The binder covered a patch of a coil-containing protein from an unclassified Caudoviricetes virus, where a loop bearing an aromatic ring lay beside a strand, with charged side chains around the rim.

Target: MTTHHKRHTQELAAEKWIIDLPDGAKFPKVDQVFNISGNPVSWSYQQAVNDDGDLVVDFGLDEVSGIVEYTYETDGGSDVDPVVGQEGGTINVHIHQYNGVDGPK

Starting binder: PPMEYYIFLYYLEQGDVDSAAEFALEYGSSYEFLNWIIFARDNAPSGLIREILEKVYDKYMELKKAR

Structure prediction before any mutation:
């Protein structure tokens, strides 16, 4: 698996930002949301994948514009690399892998 | 996490790709599926569950497109 870091700019305010992903992309995840001026924000959102495989960032009833940094993974071949990023301060709260943060066990 | 997530985890622990994907499509919302996958991936203790998650993701998208 190869991890790709990308950014999407949503200039037209919308309740949902639709982000096209390349064929074969998996596990999309929002990393950080910024306002249109480029400052980090802590807006509430949900994320999903629609029927076309696009990453959807859903702000509910709020029509907003701004910037999102996101990741997705693609197959780089038959080998599965450890996809262990250091998990810090994401918009979504999640349990860090204690062992992954400490390195080799 | 909702109770449906624990059923999803049960299928993952059994390596049951088809049941996990079918369950997520039928009983999870689209938002819950992506969150369940991300949570399981980030908290997976081994590469085995990651391999299963890759297959579940592919199967879910296949089923979703077929609806």
């Amino acid at each position: 698996m190869t991890t790709h870091h990308k950014r999407h700019t949503q200039e037209l305010a919308a309740e949902k930002w639709i982000i096209d992903l390349p064929d074969g992309a998996k596990f999309p995840k929002v990393d950080q949301v910024f306002n249109i001026s480029g400052n980090p924000v802590s807006w509430s959102y949900q994320q999903a994948v629609n029927d076309d495989g696009d990453l959807v960032v859903d702000f509910g009833l709020d029509e907003v514009s701004g910037i999102v940094e996101y990741t997705y993974e693609t197959d780089g071949g038959s080998d599965v690399d450890p996809v262990v990023g250091q998990e810090g301060g994401t918009i979504n709260v999640h349990i860090h892998q204690y062992n992954g943060v400490d390195g080799p066990k | 996490p909702p109770m449906e997530y624990y059923i999803f985890l049960y299928y993952l622990e059994q390596g049951d790709v088809d049941s996990a994907a079918e369950f997520a499509l039928e009983y999870g919302s689209s938002y819950e599926f992506l969150n369940w996958i991300i949570f399981a991936r980030d908290n997976a203790p081994s590469g085995l569950i990651r391999e299963i998650l890759e297959k579940v993701y592919d199967k879910y998208m296949e089923l979703k497109k077929a609806r």

All structures and binding effects here were computed, not measured, and may be mistaken.

The binder's third and fourth helices faced the target's loop at Lys26–Pro28 and its strand at Gln46–Asn50. Each step made one or more swaps in the best design so far and was compared with it.

## Step 1: Y31K/R41V/N43M

With Y31K/R41V/N43M, predicted binding was comparable. In helix 3, Lys31 gave up the tyrosine's hydrogen bond to target Asp58, Val41 lost the salt bridge to target Glu73, and position 43 stayed off the interface. Binder Arg50 took over the bridge, perhaps compensating. The starting design was retained.

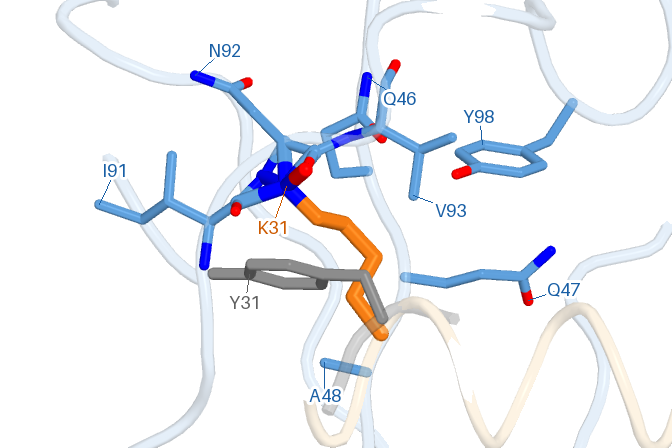
Y31K near target Gln46, Gln47 and Ala48, with the old side chain gray, the new one orange and target residues blue. Dashes in these pictures mark polar contacts in a single prediction; only those that persist from model to model count as bonds in the text.

## Step 2: Y57K

The computed verdict on Y57K was a severely impaired binder. Tyr57, in helix 4, had rested against target Lys26, Phe27 and Pro28, and the variant could not be placed reliably. A flexible, charged chain probably could not replace a broad ring on this loop. The swap was dropped.

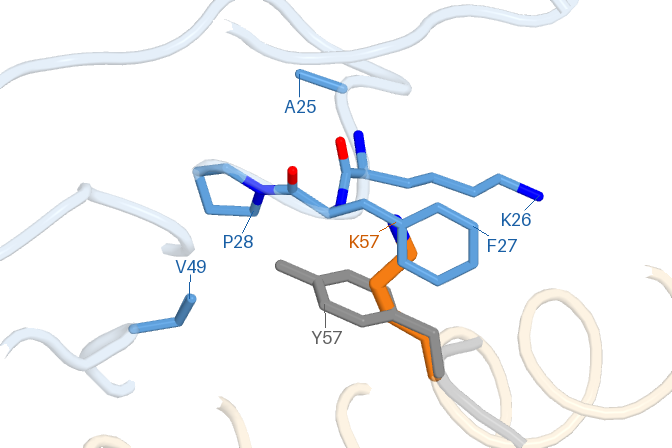
Y57K laid onto the earlier pose, beside target Lys26, Phe27 and Pro28.

## Step 3: E54P

When E54P was introduced, the modelled complex was much tighter. Glu54, in helix 4, had touched target Met1 and Phe27 while lying near the like charge of target Asp75. Pro54 nestled against target Lys26 and Phe27, and binder Leu53 also reached Phe27. Removing repulsion and adding a compact nonpolar ring plausibly both helped. E54P was carried forward.

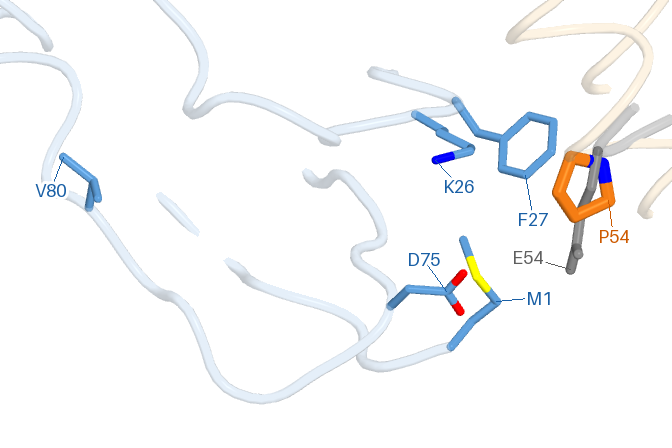
E54P with target Met1, Lys26, Phe27 and Asp75.

## Step 4: I38L

The I38L form was predicted to grip the target more tightly. In helix 3, Ile38 had touched only target Lys29, whereas leucine, which branches farther from the backbone, also reached Phe27. Binder Asp42 gained a salt bridge to Lys29, apparently outweighing the approach of binder Arg41 to that same positive charge. I38L was kept.

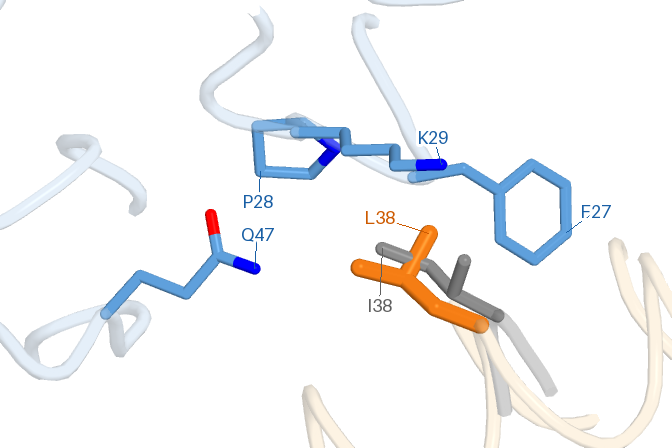
I38L with target Phe27 and Lys29.

## Step 5: L53M

Predicted engagement by the L53M variant persisted essentially unchanged. Methionine met target Phe27 from helix 4 as leucine had, although binder Arg41 lost touch with that ring. Either flexible nonpolar chain seemed adequate, and Leu53 stayed.

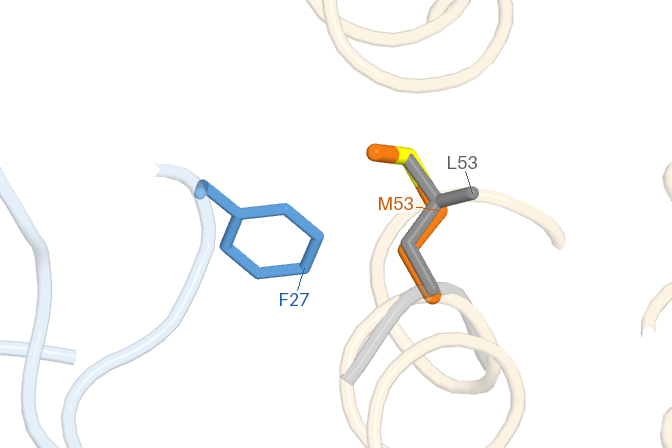
L53M beside target Phe27.

## Step 6: L34P/L53F/K64M

With L34P/L53F/K64M, binding was likely to be far poorer. Pro34 lost the leucine's contacts with target Pro28 and Gln47, and may have strained helix 3. Phe53 still met target Phe27, but uncharged Met64, in helix 4, gave up the salt bridge to target Asp51. Binder Asp42 also lost its bridge. No single swap could be blamed, and all were discarded.

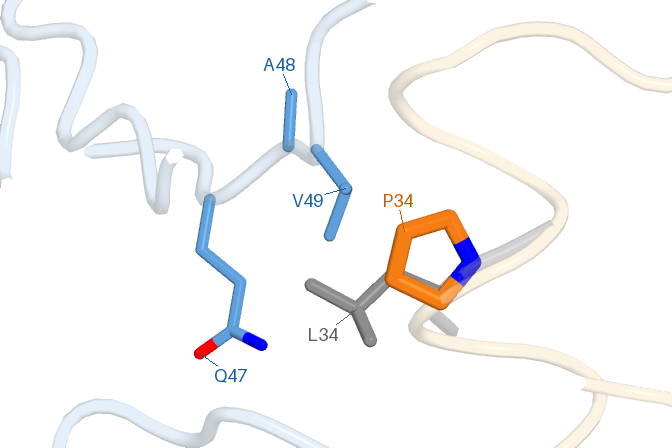
L34P with target Gln47, Ala48 and Val49.

## Step 7: Y31K/L34V/R41K

For Y31K/L34V/R41K, the predicted verdict was a greatly impaired binder. Lys31 formed a salt bridge with target Asp58 and Lys41 preserved the one with target Glu73, but the shorter Val34 no longer reached target Pro28. Since positions 31 and 41 had tolerated change in step 1, valine was the leading suspect, though it was not tested alone. None was kept.

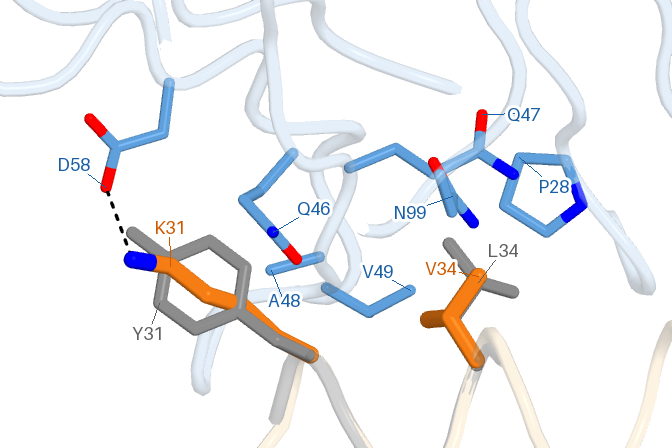
Y31K and L34V with target Pro28, Gln46, Ala48, Val49 and Asp58.

## Step 8: L34F/L53M/Y57W

When L34F/L53M/Y57W was introduced, the modelled complex was far weaker. Phe34 exchanged contact with target Val49 for Leu55, Trp57 extended to Val49, and Met53 stayed on target Phe27. Binder Leu38 and Asp42 both lost target Lys29. L53M alone had mattered little, so one or both larger rings probably disturbed the fit. The set was rejected.

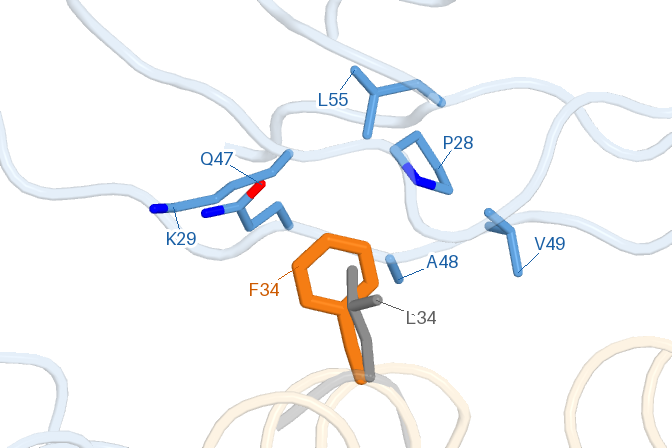
L34F with target Pro28, Gln47, Ala48, Val49 and Leu55.

## Step 9: P54K

The P54K form was expected to grip the target less tightly. Lysine still touched target Lys26 and Phe27, and added Met1 and a salt bridge to Asp75, but binder Asp42 lost its bridge to target Lys29. Proline thus outperformed both charges, suggesting that its shape or rigidity mattered beyond relieving repulsion. Pro54 remained.

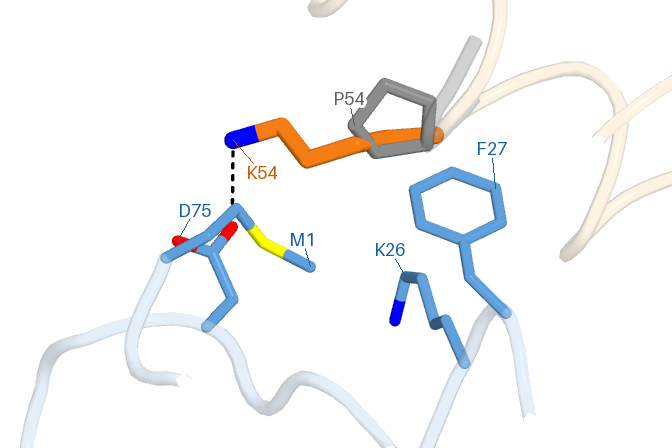
P54K with target Met1, Lys26, Phe27 and Asp75.

## Step 10: I37Y

Computed engagement by the I37Y variant waned sharply. Tyrosine touched target Phe27 from helix 3 as isoleucine had, but binder Leu38 and Arg41 both lost that ring. The bulkier side chain probably crowded its neighbours away, and Ile37 stayed.

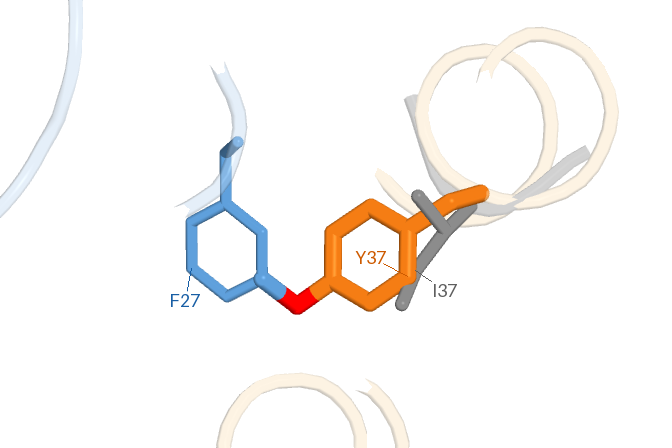
I37Y beside target Phe27.

## Step 11: S30P/Y57W/K64R

With S30P/Y57W/K64R, binding was likely to be better. Pro30, in helix 3, only grazed the target strand and lost serine's hydrogen bond to the Val49 backbone. Arg64 now bonded to that backbone while preserving the salt bridge to target Asp51. Trp57 kept the loop contacts and added Val49.

Credit could not be divided, but tryptophan was evidently acceptable here, shifting suspicion in step 8 toward Phe34. All three swaps were carried forward.

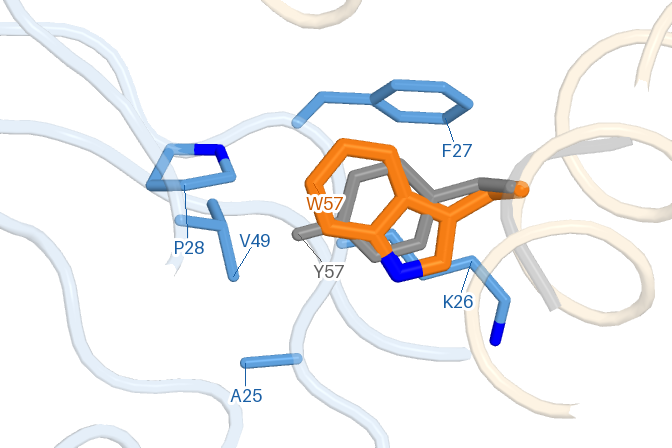
Y57W with target Lys26, Phe27, Pro28 and Val49.

## Step 12: Y27R

The computed verdict on Y27R was an equivalent binder. Neither side chain at this helix 2 position made lasting contact with the target, which probably explained the indifference. Binder Tyr27 was retained.

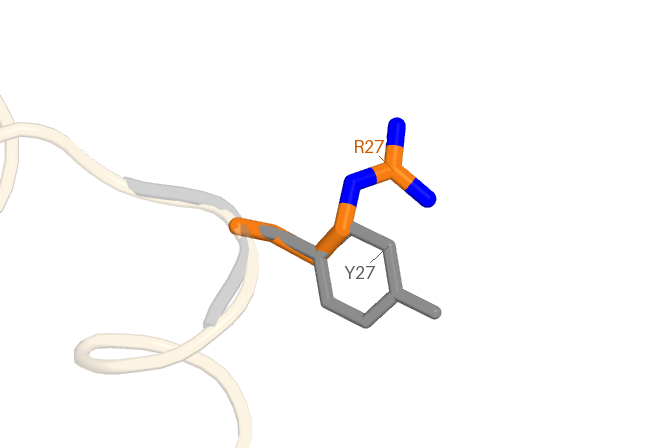
Y27R, with no target residue near enough to draw.

## Step 13: L34M/R41F/D58S

When L34M/R41F/D58S was introduced, the modelled complex was much weaker. Met34 lost target Val49. Phe41 touched target Phe27 and Glu73 but could form no salt bridge, and in helix 4, replacing binder Asp58 with serine removed the bridge to target Lys26. Any of these losses could have contributed, and the swaps were dropped.

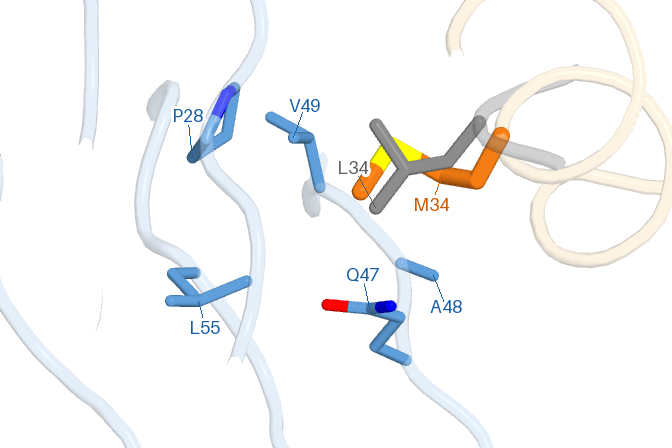
L34M with target Pro28, Gln47, Ala48 and Val49.

## Step 14: F39M

The F39M form was predicted to grip the target about as tightly. Although position 39 lay in helix 3, neither residue there steadily touched the target. Phe39 stayed.

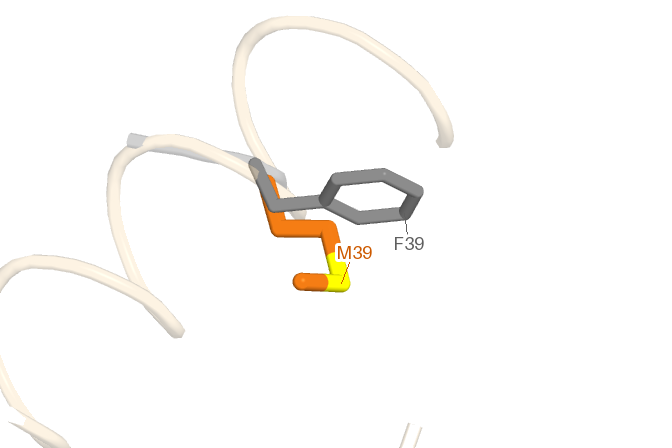
F39M, with no target residue close enough to show.

## Step 15: M3L/I37V/K59R

Predicted engagement by the M3L/I37V/K59R variant held steady. Positions 3 and 59, in helices 1 and 4, were off the interface, and Val37 still met target Phe27. Position 37 seemed to tolerate trimming better than added bulk. None was adopted.

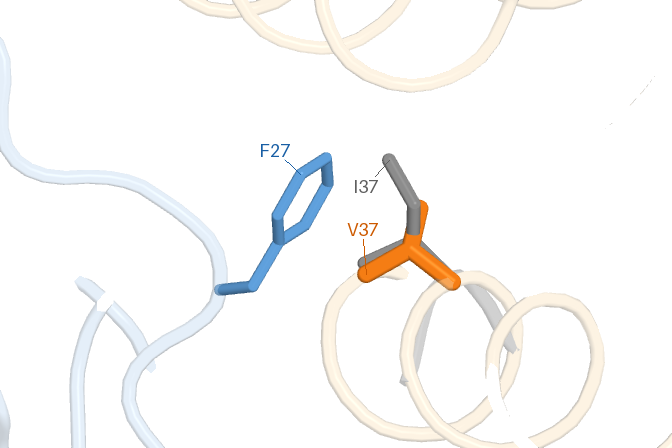
I37V beside target Phe27.

## Step 16: V56A

With V56A, binding was expected to be comparable. Neither valine nor alanine engaged the target from this helix 4 position, so no contact was lost. Val56 remained.

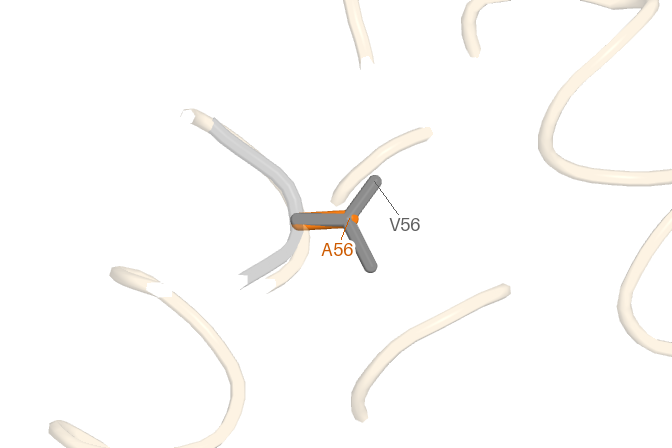
V56A, with no target residue within drawing range.

## Step 17: P45R

The predicted verdict on P45R was an equivalent binder. This loop position made no stable target contact before or after. The binder's pose shifted, for reasons the contacts did not explain, and the swap was not kept.

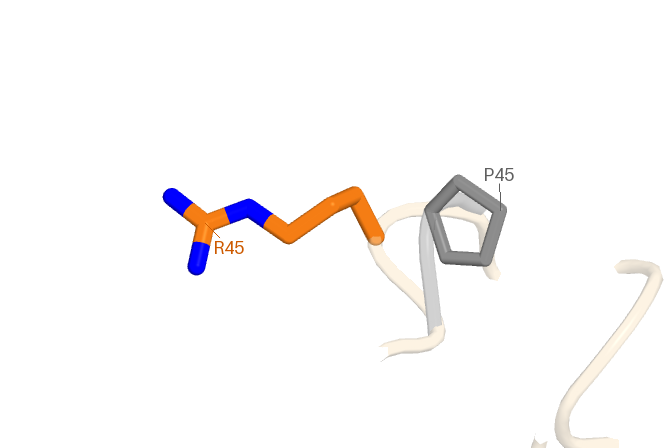
P45R, with no target residue nearby to draw.

## What the target wanted

The best design overall came from step 11 and carried S30P/I38L/E54P/Y57W/K64R. It was predicted to bind far better than the start, with a confidently modelled interface.

Final binder: PPMEYYIFLYYLEQGDVDSAAEFALEYGSPYEFLNWILFARDNAPSGLIREILPKVWDKYMELRKAR

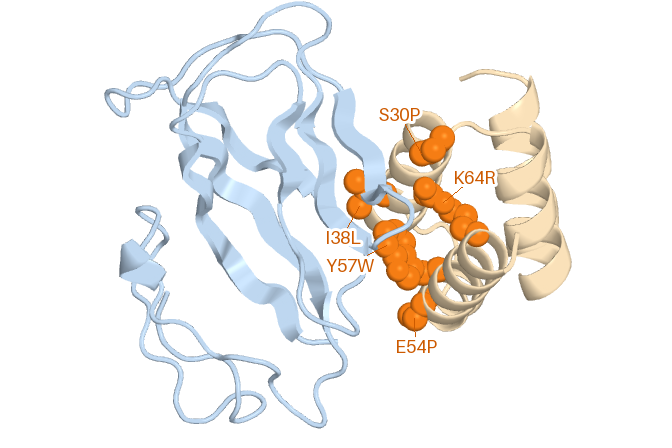
The final complex, with the target pale blue, the binder pale orange and side chains that differ from the start as orange spheres.

The predictions favored a snug nonpolar cradle around target Phe27: isoleucine or valine at binder position 37, leucine at 38, leucine or methionine at 53, and proline at 54. They also favored an aromatic ring at 57, with tryptophan spanning the target's loop and Val49. Binder Leu34 likewise joined loop to strand, and every variant replacing it fared far worse, though always alongside other swaps. Binder Tyr31 and Met61 completed the cover of the strand.

At the rim, the favored design paired binder Arg41 with target Glu73, binder Asp42 with target Lys29, binder Asp58 with target Lys26, and binder Arg64 with target Asp51. The predictions argued against bulk at 37, lysine at 57, either charge at 54, and adding a salt bridge at the cost of close packing.